User: The target is a DUF3168 domain-containing protein from Holdemanella: MISESIYELLGQALDKKYDTYYLDQAPDDADCPYIQMYSIYDSPSQFKDCESGSFNLDVHVWHYRLDKRKEVANIMDDILRIAKQLKIEGHSVMCLCDGRRILVDNSTSTTYLHGVITLNFKYI

The starting design is a 90-residue minibinder: SSELERLVLAMIEQLNEQLDNAERSGASKDDIDYAADFVKNSAELLKEKVRKLAEKGGASEEEVEALRQEIINTTAELFGVIDEMIRKNQ

Here is the predicted structure of the unmutated complex.
């Protein structure tokens, strides 16, 4: 599936520059900042047997230093730049940003900055 | 077929005109260049499909019609994607 190829290529490209983890594989004591690749948003079957299509992918950025909001934003900018550069043989691909936000996350004993950028990939 | 080649050329012309209008309306050069690359790559995929159909010889009317519809549908989709990109970046 093209969506899985894009996901894998993006993760590989980000891992060249940042500590990058997939799904729930980030260790509890991961050094910050780090990127976490979440699952492709898979609302029902829109990538099956489609020569063209679109899908969304959320990419997360975590930082334990609350004074590093600009760094988190810069990493999300870099994620978008890298995503826009991806090439898939046999397809034409474009990536748009559907949204981004930075929040304070208190769900664990460590408080984090939590950036989320939503990428929308369109392909032919 | 020369009809299919003309359709791809018409697609390129229509989409380039849309990009020219967007540039004159103040869309950033980076956005225009990115969308232009998407149009170019999409057109090259369709040109290759047209070339392969012509090379096989004896293409059925069903095969020709399927590719004609793909070119038409792709033109509409690219127009919509470019329009969305311009709206999101203004």
């Amino acid at each position: 599936m093209i969506s899985e190829s894009i996901y894998e290529l993006l993760g590989q490209a980000l891992d060249k520059k940042y500590d990058t983890y997939y799904l729930d594989q980030a260790p509890d004591d991961a050094d910050c900042p780090y990127i976490q690749m979440y699952s492709i948003y898979d609302s029902p079957s829109q990538f099956k047997d489609c020569e063209s299509g679109s899908f969304n992918l959320d990419v997360h950025v975590w930082h334990y230093r609350l004074d590093k909001r600009k760094e988190v934003a810069n990493i999300m900018d870099d994620i978008l730049r890298i995503a826009k550069q991806l090439k898939i043989e046999g397809h034409s691909v474009m990536c748009l940003c559907d949204g981004r936000r930075i929040l304070v996350d208190n769900s664990t004993s460590t408080t984090y900055l939590h950036g989320v950028i939503t990428l929308n990939f369109k392909y032919i | 077929s020369s009809e299919l080649e003309r359709l791809v050329l018409a697609m390129i012309e229509q989409l380039n005109e849309q990009l020219d209008n967007a540039e004159r309306s103040g869309a950033s050069k980076d956005d225009i260049d990115y969308a232009a690359d998407f149009v170019k790559n999409s057109a090259e995929l369709l040109k290759e499909k047209v070339r392969k159909l012509a090379e096989k010889g004896g293409a059925s009317e069903e095969e020709v019609e399927a590719l004609r519809q793909e070119i038409i549908n792709t033109t509409a989709e690219l127009f919509g994607v470019i329009d969305e990109m311009i709206r999101k970046n203004q």

How does it sit?

Advisor: Its second and third helices lie against the target's strands and loops. Binder Tyr34, Phe38 and Leu45 cover the target's stretch from Gly90 to Cys95, while helix 3 meets target Leu96, Lys122 and Ile124. Salt bridges flank these contacts. All complexes here are computed models, so every outcome is a prediction rather than a measurement.

User: Round 1 is F38I, in helix 2. Binder Phe38 touches target Ser92, Val93, Met94 and Ile124. What happens?

Advisor: Predicted binding is weaker. Ile38 reaches only Met94, suggesting that a shorter, branched side chain cannot span this patch.

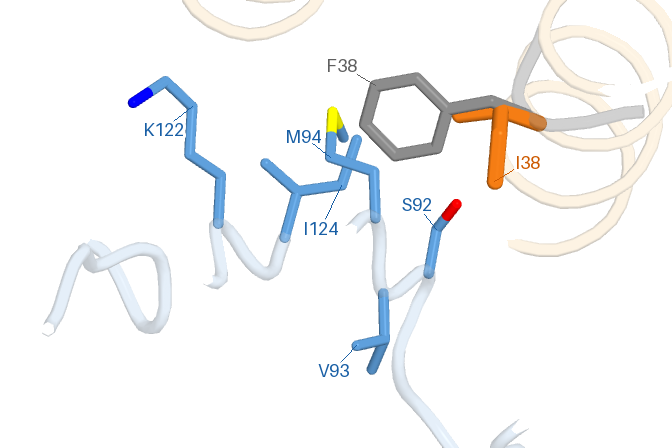
F38I near target Ser92, Met94 and Ile124, with the old side chain gray, the new one orange and target residues blue. Dashes in these pictures mark polar contacts in a single prediction; the text goes by what most predictions agree on, which may be fewer bonds.

User: Round 2 pairs F38L with D37S, whose aspartate forms a salt bridge with target Lys87.

Advisor: The predicted effect is strongly negative. Ser37 has no stable partner, and Leu38 keeps only target Met94. Lost charge pairing and reduced packing may both contribute.

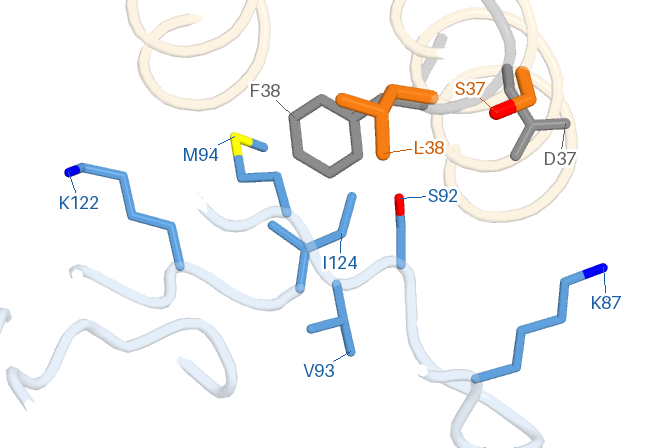
F38L and D37S near target Lys87, Ser92 and Met94.

User: Round 3 makes L78F and E84N in helix 3. Leu78 touches target Ile124, while Glu84 meets target Leu96 and pairs with Lys122, near the like-charged Asp98.

Advisor: Predicted binding is essentially unchanged, so neither is kept. Phe78 touches target Lys122 and Ile124, and Asn84 disengages. Binder Glu77 now pairs with that lysine, perhaps compensating.

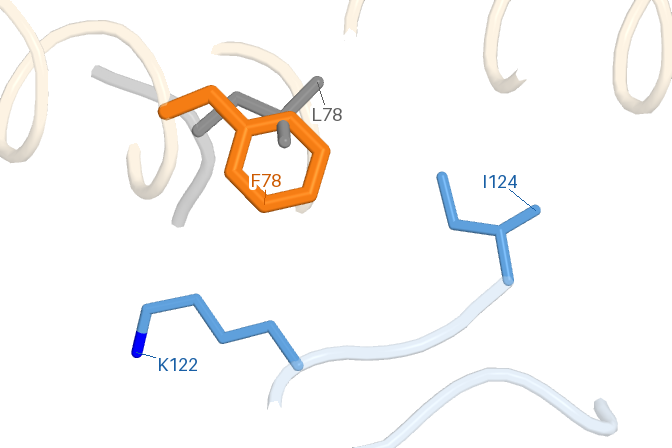
L78F beside target Lys122 and Ile124, with the old binder overlaid on the new pose.

User: What about F38Y with L45R in round 4? Leu45, also in helix 2, rests against target Gly90, His91, Ser92 and Ile124.

Advisor: Much weaker binding is predicted. Tyr38 retains the phenylalanine's contacts, while Arg45 hydrogen-bonds to the target backbone at Gly90 and Ile124 but leaves Ser92. Burying polar groups may be costly, though neither substitution is isolated.

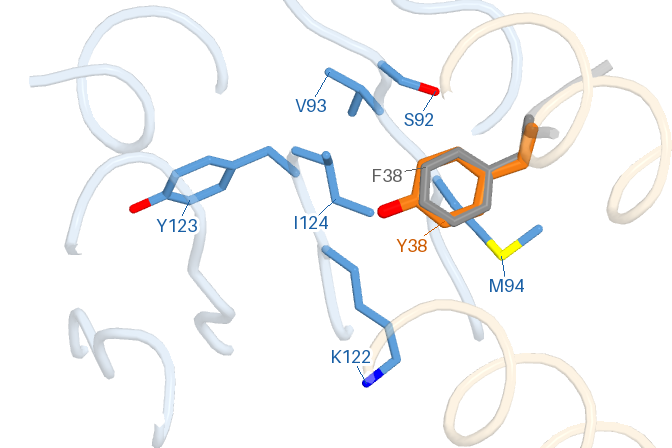
F38Y among target Ser92, Met94 and Ile124.

User: Round 5 replaces the same ring on the target's strands with lysine, F38K.

Advisor: This has a large negative predicted effect. Lys38 touches target Val93 and Met94, bonding to the Val93 backbone, but loses Ser92 and Ile124. The salt bridge to target Lys87 also disappears. A charge probably suits this largely nonpolar patch poorly.

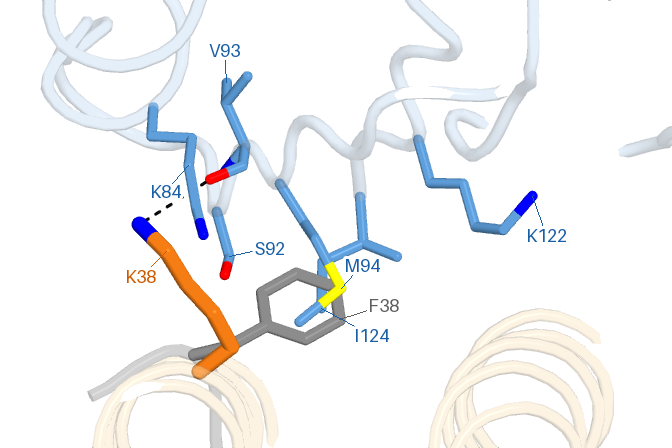
F38K near target Val93 and Met94.

User: Round 6 tries V81F and K88Y in helix 3. Val81 touches target Lys122, and Lys88 pairs with target Asp98.

Advisor: Predicted binding holds about level, and the starting design stays. Phe81 still meets Lys122. Tyr88 lies along target Leu96, Cys97 and Asp98 and hydrogen-bonds to the aspartate, plausibly offsetting the lost salt bridge.

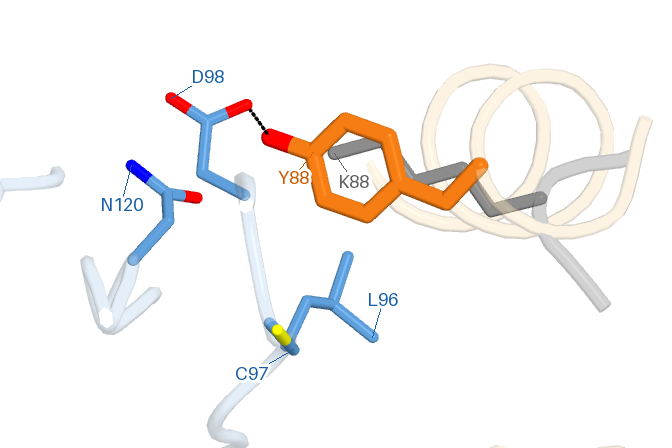
K88Y beside target Leu96, Cys97 and Asp98.

User: Round 7 combines Y34F and E70R. Tyr34 touches target Lys84 and Met94 and hydrogen-bonds to the Cys95 backbone. Glu70, in helix 3, sits near the like-charged target Glu51.

Advisor: Predicted binding is far weaker. The binder cannot be placed reliably, so its contacts are unknown. Losing the tyrosine hydroxyl could matter, but so could adding the arginine.

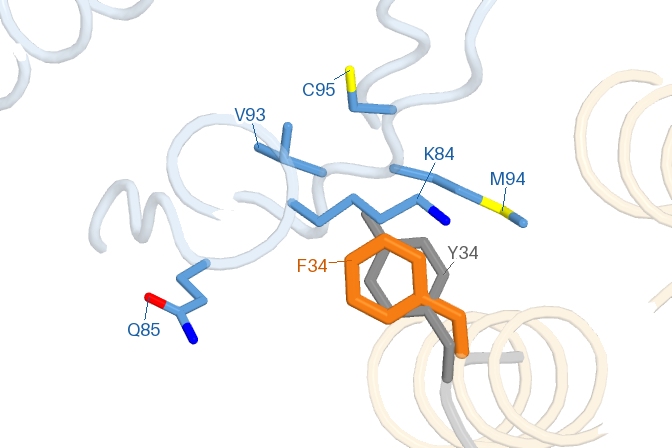
Y34F with target Lys84, Met94 and Cys95.

User: Round 8 repeats E70R near target Glu51, now with F38H at the Met94 patch.

Advisor: The predicted effect is negative, and the binder shifts. His38 hydrogen-bonds to target Ser92 but loses Ile124, while Arg70 finds no lasting partner. A smaller, more polar ring may fit less well, although the two effects cannot be separated.

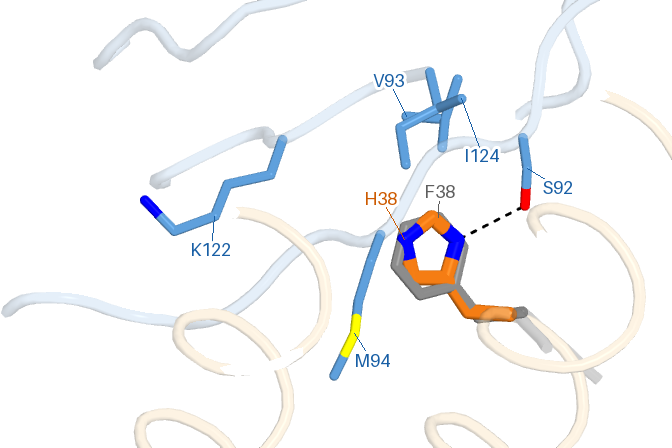
F38H near target Ser92, Met94 and Ile124.

User: Round 9 joins Y34Q and E84N, changing the partners of target Cys95 and Lys122.

Advisor: Binding is predicted to be much weaker. Gln34 keeps the tyrosine's contacts, but Asn84 disengages and the bridge to target Lys87 breaks. E84N is tolerated alongside L78F, which hints that the ring at position 34 matters without proving it.

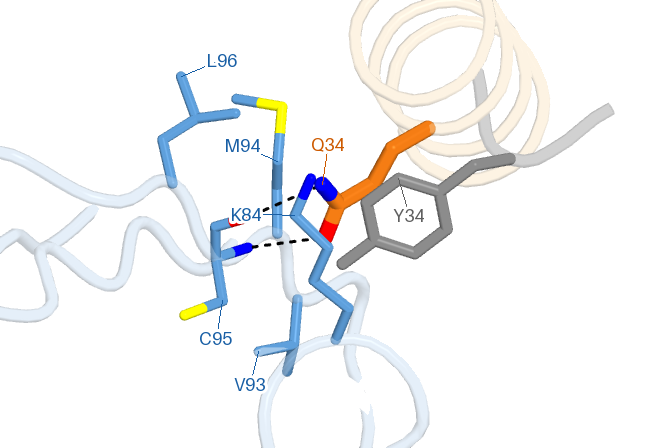
Y34Q beside target Lys84, Met94 and Cys95.

User: Round 10 is K49H. This helix 2 lysine forms a salt bridge with target Glu51.

Advisor: Predicted binding weakens. His49 touches target Cys50 instead, and the binder shifts, bringing helix 1 against the target. The salt bridge may help hold the original alignment.

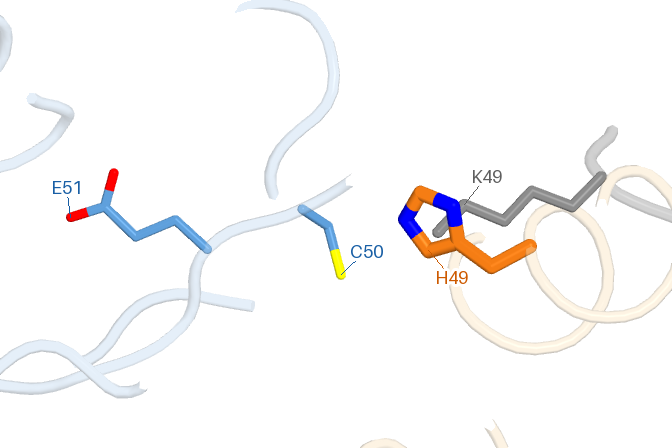
K49H near target Cys50 and Glu51.

User: Round 11 is A10I in helix 1, where alanine has no stable target contact.

Advisor: The predicted effect is positive, making this the best design so far. Ile10 has no stable target contact either, so the interface does not explain the gain. Better packing within the binder is one possibility.

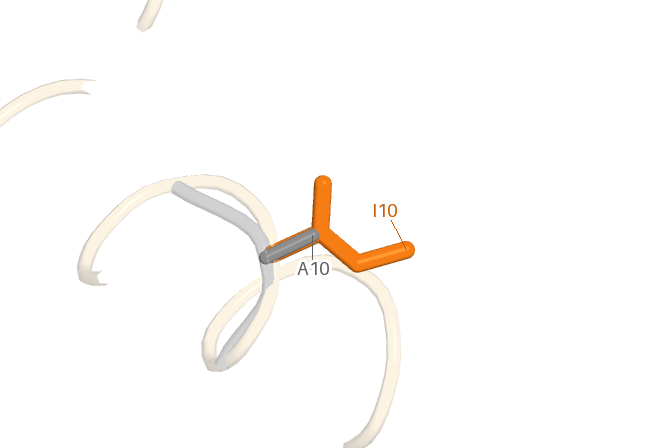
A10I, with no target residue close enough to draw.

User: Round 12 adds N21D in helix 1 and A27I in a loop. Neither original residue engages the target.

Advisor: Predicted binding is stronger, and both join A10I in the best design so far. Neither new residue engages the target, but binder Asp31 gains a salt bridge with target Lys84. The benefit seems indirect and could come from either substitution.

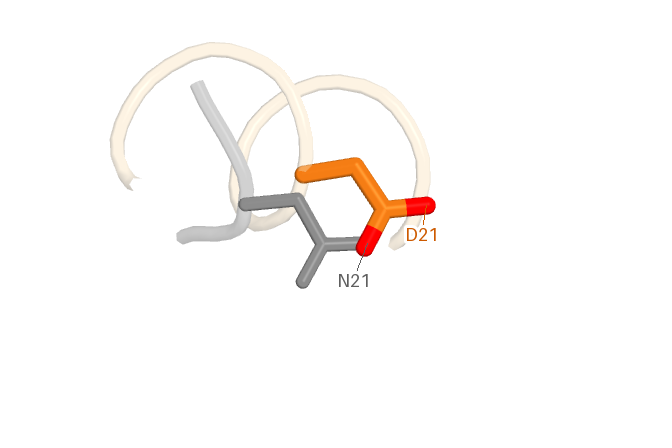
N21D, with no target residue within drawing range.

User: Round 13 tries Q18M, at another helix 1 position without a lasting target contact.

Advisor: The predicted effect is neutral, so it is not carried forward. Met18 also lacks a target partner, which may be why little changes.

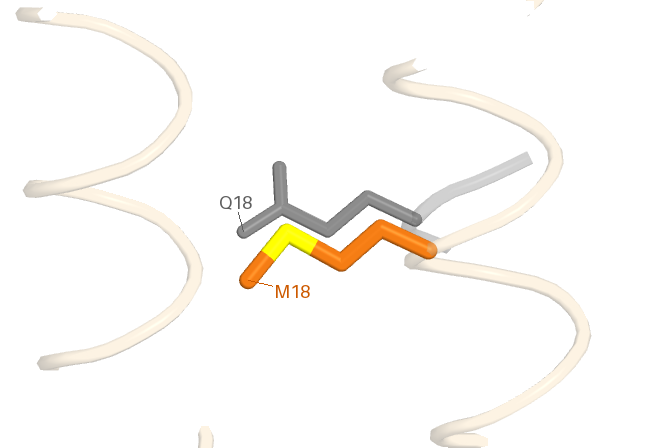
Q18M, with no target residue near enough to show.

User: Round 14 combines Q18M with L78F, replacing the leucine against target Ile124.

Advisor: Together they give far weaker predicted binding. Met18 remains unengaged, Phe78 only grazes target Met94, and binder Glu84 loses target Leu96 and Lys122. Both substitutions appear in neutral rounds, so the room for a larger residue at 78 may depend on the surrounding sequence.

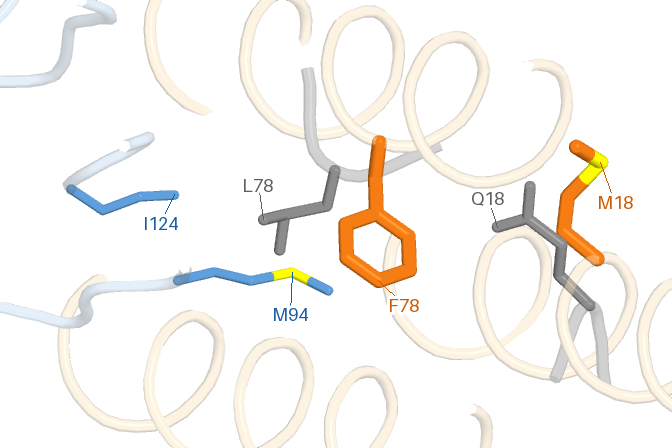
L78F and Q18M with target Met94 and Ile124.

User: Round 15 pairs Q18M with I72E in helix 3. Ile72 likewise has no steady hold on the target.

Advisor: The predicted effect is sharply negative. The binder sits differently, with Met18 on target Met94 and Glu72 unengaged. Since Q18M alone is neutral, the glutamate or the combination is implicated, perhaps by disturbing packing between the helices.

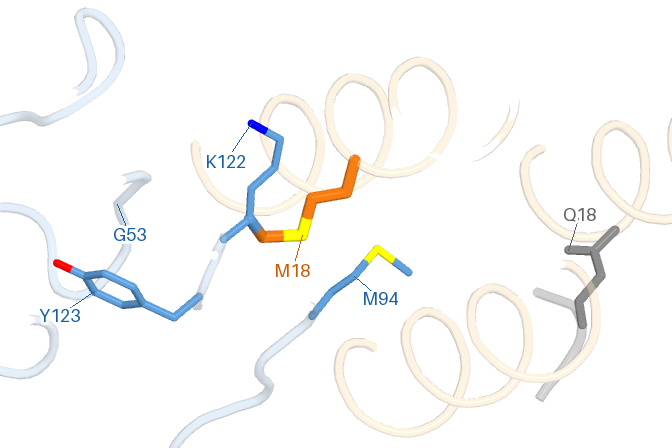
Q18M near target Met94 and Lys122, with the old binder overlaid on the new pose.

User: Round 16 puts Q18M with E70L, replacing the glutamate near target Glu51.

Advisor: Predicted binding is much weaker. In a different pose, Met18 touches target Met94 and Lys122, while Leu70 has no stable partner. The added nonpolar surface may favor another orientation, outweighing any relief of charge repulsion.

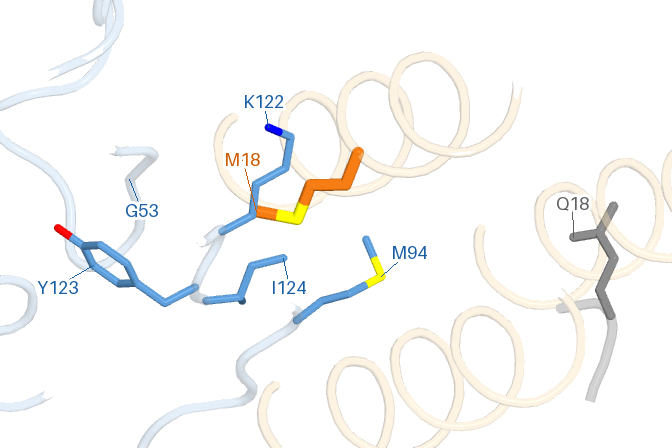
Q18M near target Met94, Lys122 and Ile124, with the old binder superposed on the new pose.

User: Which design is best overall?

Advisor: The one carrying A10I, N21D and A27I: SSELERLVLIMIEQLNEQLDDAERSGISKDDIDYAADFVKNSAELLKEKVRKLAEKGGASEEEVEALRQEIINTTAELFGVIDEMIRKNQ

Its predicted binding is far stronger than the starting design's, and its interface is modelled confidently, although none of these residues steadily touches the target.

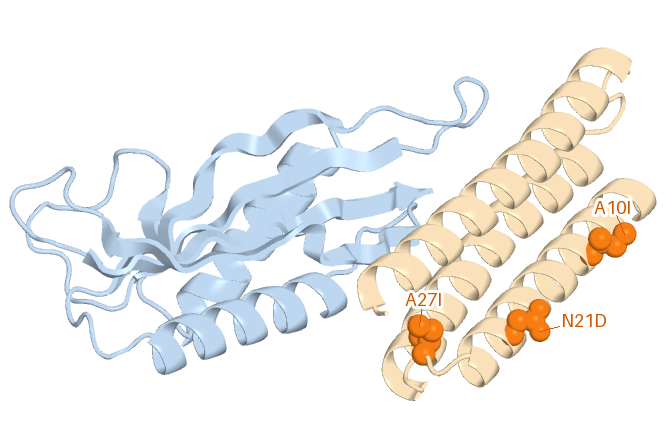
The final complex, with the target pale blue, the binder pale orange and the changed side chains as orange spheres.

User: What does this target want from a binder?

Advisor: The predictions favor phenylalanine at binder position 38, spanning target Ser92 to Met94 and Ile124. It is flanked by tyrosine at 34, offering a ring and a hydrogen bond, and nonpolar leucine at 45, though those two are only changed in pairs. Binder Leu78 and Met85 add nonpolar packing on target Ile124 and Leu96.

Around the edge, the favored design has acids at 31 and 37 facing target Lys84 and Lys87, and lysine at 49 facing target Glu51. Binder positions 81 and 88 appear to tolerate aromatic residues, and positions outside the interface are worth exploring.

The predictions argue against smaller or charged residues at 38 and against losing the lysine at 49. Less certainly, they also disfavor a charge at 72 or replacing Glu70, despite its like-charged neighbor.